The target is small ribosomal subunit protein uS15, from Bacteria candidate phyla.

Target sequence: MLSKRKKDNLIKKYAQKKGDTGSPEVQAAILTAEIDELAKHLKNHRKDFSSRNGLLAKVVKRRKLLAYLANEDMERYNKITDDLKIKKMAFDGPKTSLKSDSQLDSGVDEDDMDDEDSMEEDK

Starting nanobody, numbered sequentially along the chain: QVKLEESGGGLVQAGGSLRLSCAASGSLSNFFNVGWFRQAPGKEREFVADIIIVLDSAYYADSVKGRFTIYRDNYKNTVYLQMNSLKPEDTAVYYCNAMALYKPAEYWGQGTQVTVSS

A model of the two together, with the target as the first chain:
């Protein structure tokens, strides 16, 4: 979880208007910083599957926010993905149709990964 | 069944280069990460480099930073390790390793020998 100071700095940087704490840009920036912290953690904790699943949930949440933004305002979408250095999503035709990796669509309704509570043992 | 197939090992002079390949039997998007470990004779297997697939982010062991580059080709479902400025201490069997995306499963290739002569 980001410190309050880091979170507040991201809110200030990406706010679309004064007092904005919830726009897709602000949310995407916060998620990107959280993803980066989890990725750094996982470099030294390769088998921390809880943190891996948390990272994946945040990636899915960010993709949904950015897909929403692309549908509402492609110029804002292009700006925030460039600013955050996020690979732009593939879109079908003139309407945005999010094309995801086949494995990333699970658990899309949670605000974080609290609902993914089990991991199956494999071989 | 997930299969990882390494290739590209061999004998090379110190200062030389090799490129290792790890071809996956399915899409790279099925993995959380794909990377390389190595094991020298009489030593424990050690981390070399990997990519977190969904982020396209590379990570390297300190001993190889600046000399090795890991990258992927999604079309071929293959991860490459470009090894430059090779030293005799890089001599080892190199193993491709991958972690499944949504379950606690780990996969290993059979290894490819890299030998760096002085």
């Amino acid at each position: 979880m980001l410190s309050k100071r880091k979170k507040d700095n991201l809110i200030k940087k990406y706010a679309q208007k004064k007092g904005d704490t919830g726009s897709p840009e602000v949310q995407a920036a916060i998620l990107t910083a959280e993803i980066d912290e989890l990725a750094k953690h996982l470099k030294n904790h390769r088998k921390d599957f809880s943190s891996r699943n948390g990272l994946l949930a945040k990636v899915v949440k960010r993709r949904k926010l950015l897909a929403y933004l692309a549908n509402e305002d492609m110029e804002r979408y292009n700006k925030i993905t460039d600013d955050l250095k996020i690979k732009k999503m593939a879109f079908d035709g003139p309407k945005t149709s999010l094309k995801s990796d086949s494995q990333l669509d699970s658990g899309v309704d949670e605000d974080d990964m609290d609902d993914e509570d089990s991991m199956e043992e494999d071989k | 069944q997930v299969k990882l197939e390494e290739s590209g090992g061999g004998l090379v002079q110190a200062g030389g280069s090799l490129r290792l390949s790890c071809a996956a039997s399915g899409s790279l998007s099925n993995f959380f990460n794909v990377g390389w470990f190595r094991q020298a004779p009489g030593k424990e297997r050690e981390f070399v480099a990997d990519i977190i697939i969904v982020l396209d982010s590379a990570y390297y062991a300190d001993s190889v930073k600046g000399r090795f580059t890991i990258y992927r080709d999604n079309y071929k479902n293959t991860v490459y390790l470009q090894m430059n400025s090779l030293k005799p201490e890089d001599t080892a069997v190199y193993y491709c390793n991958a972690m499944a995306l949504y379950k606690p499963a780990e996969y290993w290739g059979q290894g490819t020998q890299v030998t760096v002569s002085s």

All structures here were predicted, and the binding outcomes were computed from them rather than measured.

## Candidate 1: Y102->R

Y102->R, in CDR3, was predicted to strengthen binding. The tyrosine had rested against target L56. With the binder repositioned, arginine touched target L104 and hydrogen-bonded to the backbone of target L104 and S106. Its long reach and hydrogen-bond donors probably suited this exposed stretch of main chain. The candidate became the incumbent.

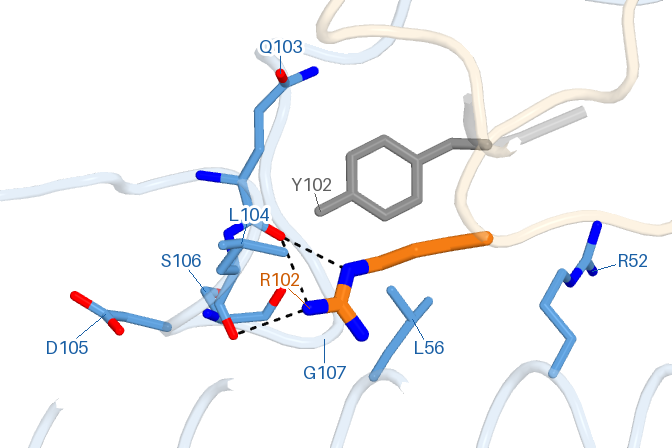
Y102->R near target L56, L104 and S106, with the old side chain in gray, the new one in orange and target residues in blue. These views use one predicted model apiece and draw its polar contacts as dashes; only those that persist from model to model count as bonds in the text.

## Candidate 2: L101->N

Computed binding went down with L101->N in CDR3. Leucine had contacted target L56 and Q103, whereas asparagine kept only L56. The binder moved, changing the partners of its V54 and M99, with M99 leaving target F49. A polar amide was probably a poorer neighbor for the target's leucine.

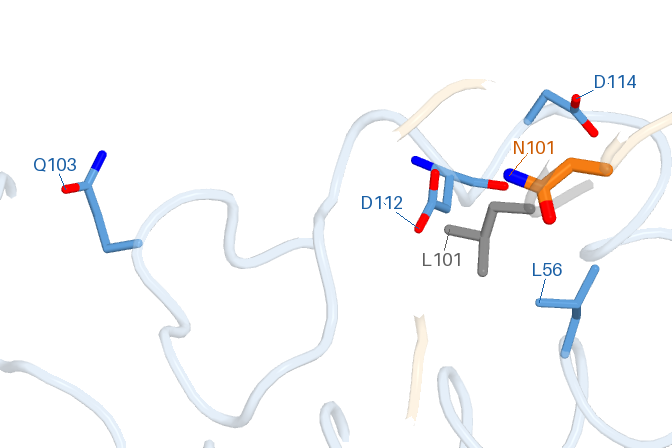
L101->N with target L56 and Q103.

## Candidate 3: N30->L

The CDR1 mutation N30->L left predicted binding about the same. Asparagine had only grazed target Q103, and leucine made fuller contact with it. Extra nonpolar surface against a polar residue apparently offered little, and the incumbent stayed.

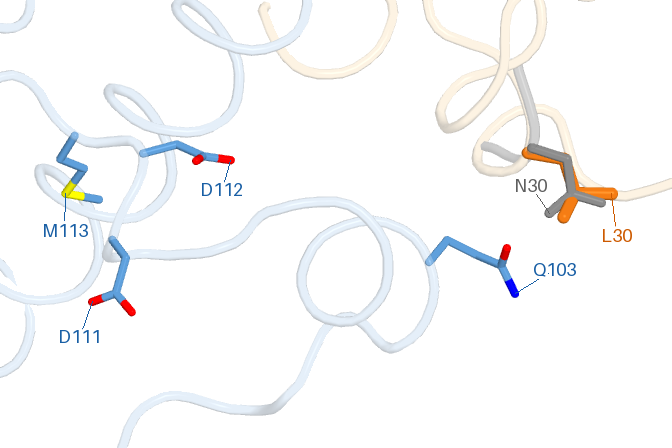
N30->L beside target Q103.

## Candidate 4: K103->G

K103->G, in CDR3, gave a predicted gain. Glycine gave up lysine's contact with target D112 but kept the backbone hydrogen bond to target R52. Binder M99 gained a contact with target R46, and binder R102 a hydrogen bond to the backbone of target G107, while binder E106 lost its salt bridge to target K47.

Removing the side chain may have let the loop settle more favorably. This candidate became the incumbent, carrying Y102->R/K103->G into the next comparison.

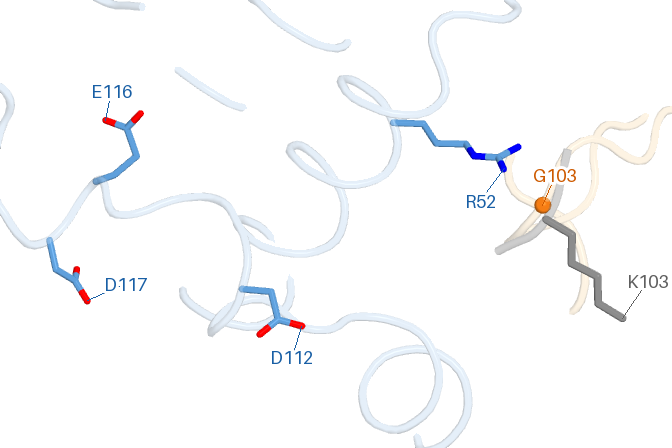
K103->G with target R52 and D112.

## Candidate 5: M99->D

M99->D, also in CDR3, underperformed in silico. Methionine had lain against target R46 and F49, while aspartate formed salt bridges with target K47 and R52. Binder E106 also switched its salt bridge from target R46 to K47. The new charge pairs apparently could not replace nonpolar packing, perhaps because aspartate is costly to strip of water.

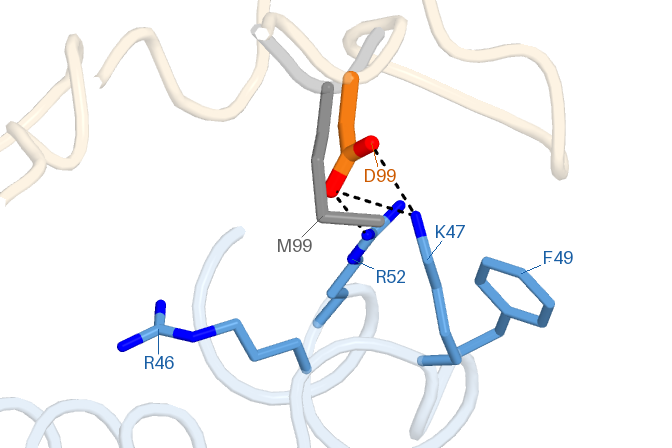
M99->D among target R46, K47, F49 and R52.

## Candidate 6: N97->R

A large predicted loss followed N97->R at the base of CDR3. Asparagine had hydrogen-bonded to target R46. The variant could not be placed reliably on the target, so its contacts are unknown. A bulky positive side chain facing another arginine plausibly caused crowding and repulsion.

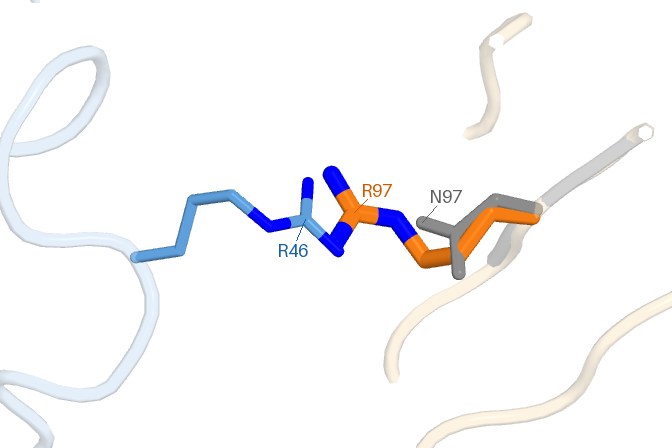
N97->R near target R46, with the variant superimposed on the earlier design's pose.

## Candidate 7: N33->W

For N33->W, in CDR1, the predicted effect was negative. Tryptophan leaned against target R46, which asparagine had only brushed, but the binder sat differently. Binder N74 gained a hydrogen bond to target D105, while binder N30, V54 and M99 lost their contacts with target Q103, L104 and R46, respectively. The large ring may have fitted only at the expense of other contacts.

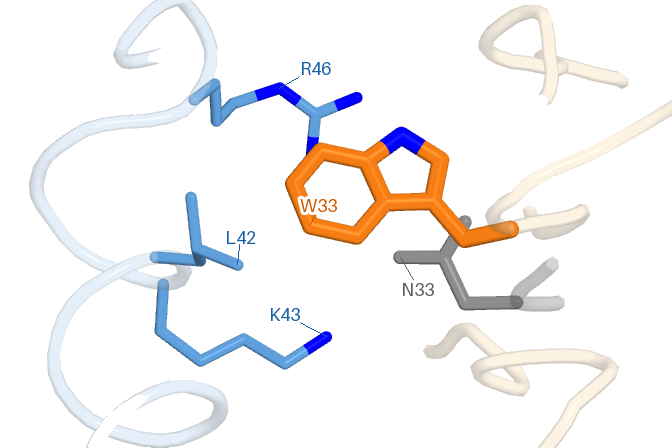
N33->W with target L42, K43 and R46.

## Candidate 8: L101->P

L101->P was predicted to weaken binding. Proline made a backbone hydrogen bond to target R52 but gave up leucine's contacts with target L56 and Q103. As the binder moved, its M99 left target F49 and its N30 lost the hydrogen bond to target Q103. Like asparagine, proline seemed unable to cover the surface that leucine spanned.

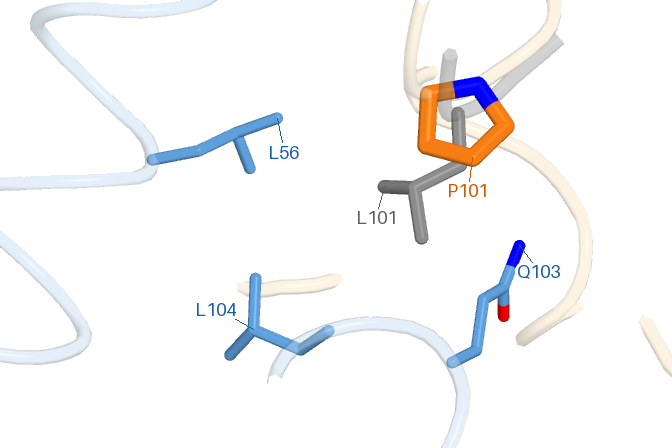
L101->P near target L56, Q103 and L104.

## Candidate 9: I52->Q

In CDR2, I52->Q lowered computed binding. Isoleucine had sat against target A39, whereas glutamine found no consistent partner. Binder V54 picked up target L56, and binder N30 lost its hydrogen bond to target Q103. Alanine's methyl group offers an amide nothing to bond with, which probably favored the hydrophobic residue.

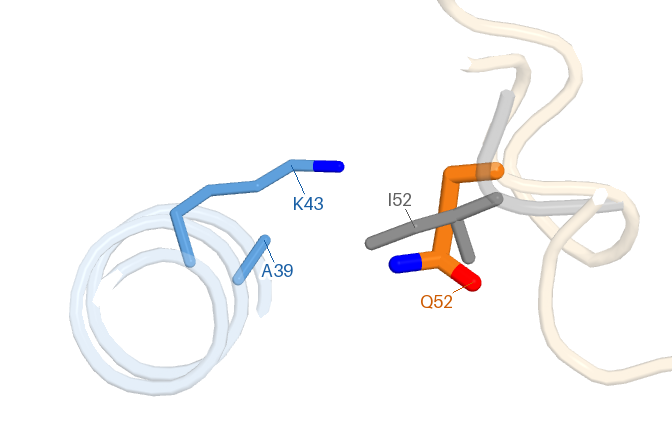
I52->Q with target A39 and K43.

## Candidate 10: G103->F

G103->F, in CDR3, brought a predicted loss. The backbone hydrogen bond to target R52 survived, but the ring added no contact. Binder M99 lost target R46 and binder E106 regained its salt bridge to target K47, reversing two changes that had come with glycine. Bulk here may have hindered the loop's fit.

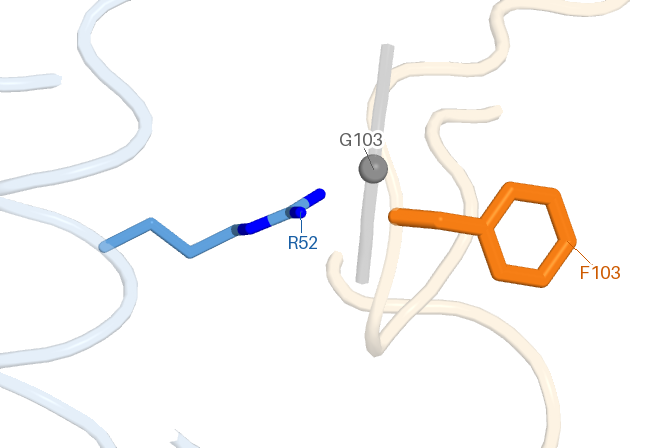
G103->F beside target R52, with the old binder superimposed on the new pose.

## Candidate 11: L55->R

Computed binding fell sharply with L55->R in CDR2. The binder's leucine had nestled against target I35, and the arginine variant yielded no dependable binding arrangement. A likely explanation is that it put a charge on a hydrophobic helix face, in a region that also holds the positive target R62.

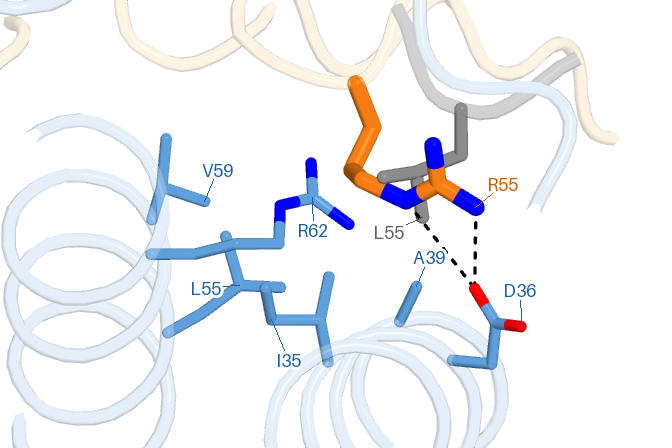
Binder L55->R near target I35, L55, V59 and R62.

## Candidate 12: S29->T

The predicted effect of S29->T, in CDR1, was neutral. Serine had hydrogen-bonded to target Q103, while threonine simply rested against it, and binder N30 lost its own bond to that residue. These hydrogen bonds therefore seemed to contribute little, and the incumbent was retained.

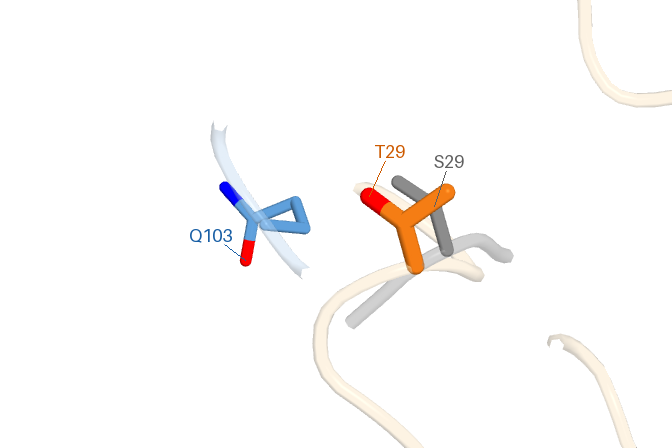
S29->T beside target Q103.

## Candidate 13: V54->M

The CDR2 mutation V54->M underperformed the incumbent in silico. Valine had touched target V59 and L104; methionine kept V59 but exchanged L104 for L56. The binder was displaced, and its Y60 gained a backbone hydrogen bond to target K43. However, binder N30 and L101 lost target Q103, and binder E106 lost its salt bridge to target R46. Methionine was hydrophobic like valine, but perhaps too long.

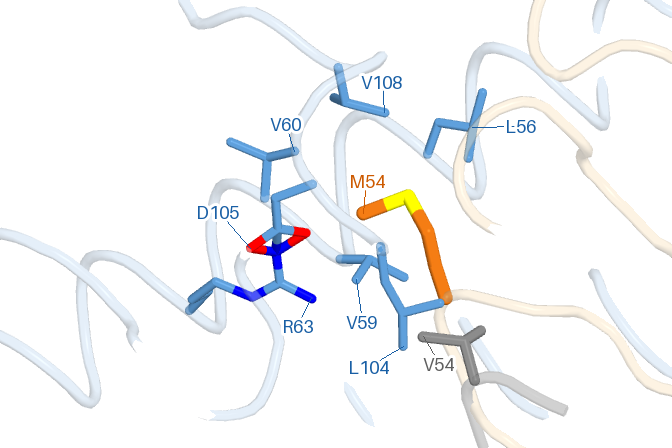
V54->M among target L56, V59 and L104.

## Candidate 14: G103->Y

With G103->Y, computed binding went down. Tyrosine preserved the backbone hydrogen bond to target R52 and added nothing new. Neighboring binder R102 lost both its packing and its hydrogen bond with target G107, and binder N30 no longer bonded to target Q103. Lysine, phenylalanine and tyrosine all fared worse than glycine, suggesting that the useful part of this residue was its backbone.

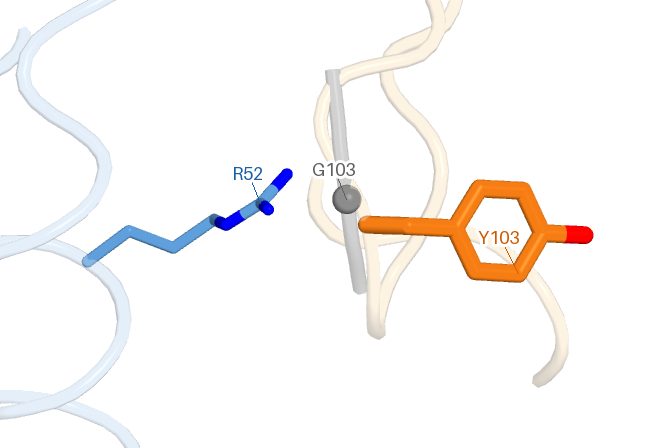
G103->Y beside target R52.

## Candidate 15: N33->P

N33->P, in CDR1, had a strongly negative predicted effect. Proline skimmed target R46 much as asparagine had, and binder I52 lost its contact with target A39. The contacts alone did not explain so large a drop. Proline restricts the backbone and lacks an amide hydrogen, so it may have disturbed the local structure.

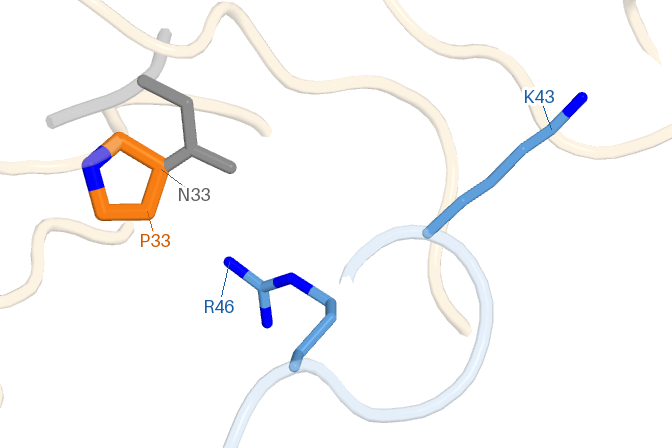
N33->P near target K43 and R46.

## Candidate 16: L101->Y

The model predicted weaker binding for L101->Y. Tyrosine kept target L56 and reached target D112, forming a hydrogen bond, but lost target Q103. The binder reoriented, and its N30, V54 and R102 lost interactions with target Q103, L104 and G107, respectively. All three substitutions at this position lost the Q103 contact and moved the binder, suggesting that leucine's shape helped seat it.

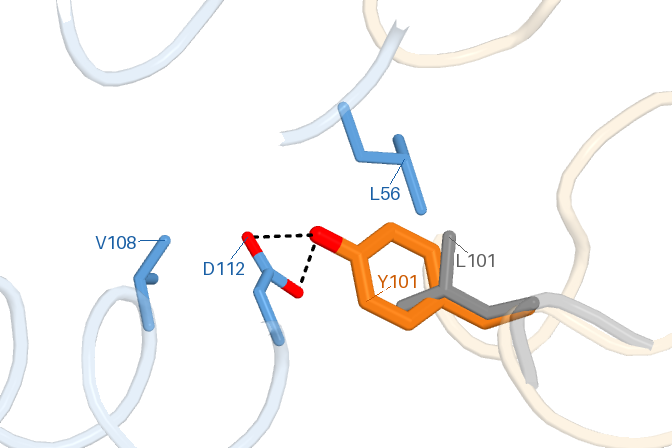
L101->Y with target L56, V108 and D112, the old binder superimposed on the new pose.

## The resulting design

The best design overall was candidate 4, carrying Y102->R/K103->G. It far outperformed the starting nanobody in silico, although its predicted interface was only moderately certain.

Final sequence: QVKLEESGGGLVQAGGSLRLSCAASGSLSNFFNVGWFRQAPGKEREFVADIIIVLDSAYYADSVKGRFTIYRDNYKNTVYLQMNSLKPEDTAVYYCNAMALRGPAEYWGQGTQVTVSS

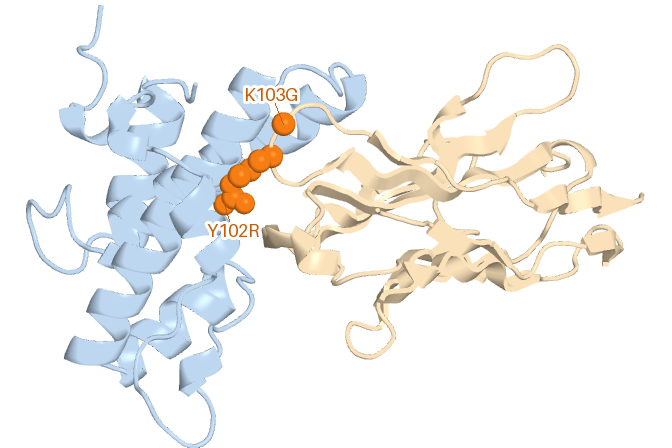
The final complex, with the target in pale blue, the binder in pale orange and the changes at binder positions 102 and 103 as orange spheres.

## What this target wants

The predictions favored hydrophobic side chains of matching size along the target's helices: binder I52 at target A39, binder L55 at target I35, binder V54 at target V59 and L104, and binder L101 at target L56 and Q103. Binder F32 also covered target L42, R52, L55 and L56, though it was never varied.

Around target R46, the predictions favored a small, neutral hydrogen-bonding residue at binder 97 and methionine at binder 99, which shared target F49 with binder P104. Binder E106 and D50, both untested, supplied salt bridges to target R46 and K43. Further along CDR3, the preferred pair was arginine at 102, bonding to the target backbone at L104 and G107, and glycine at 103, whose backbone joined that of binder A100 in holding target R52.

Binder positions 29 and 30 tolerated the changes tried. The predictions argued against polar or charged replacements at the hydrophobic contacts, arginine at binder 55 or 97, proline at 33 or 101, aromatic rings at 33, 101 or 103, and the longer methionine at 54.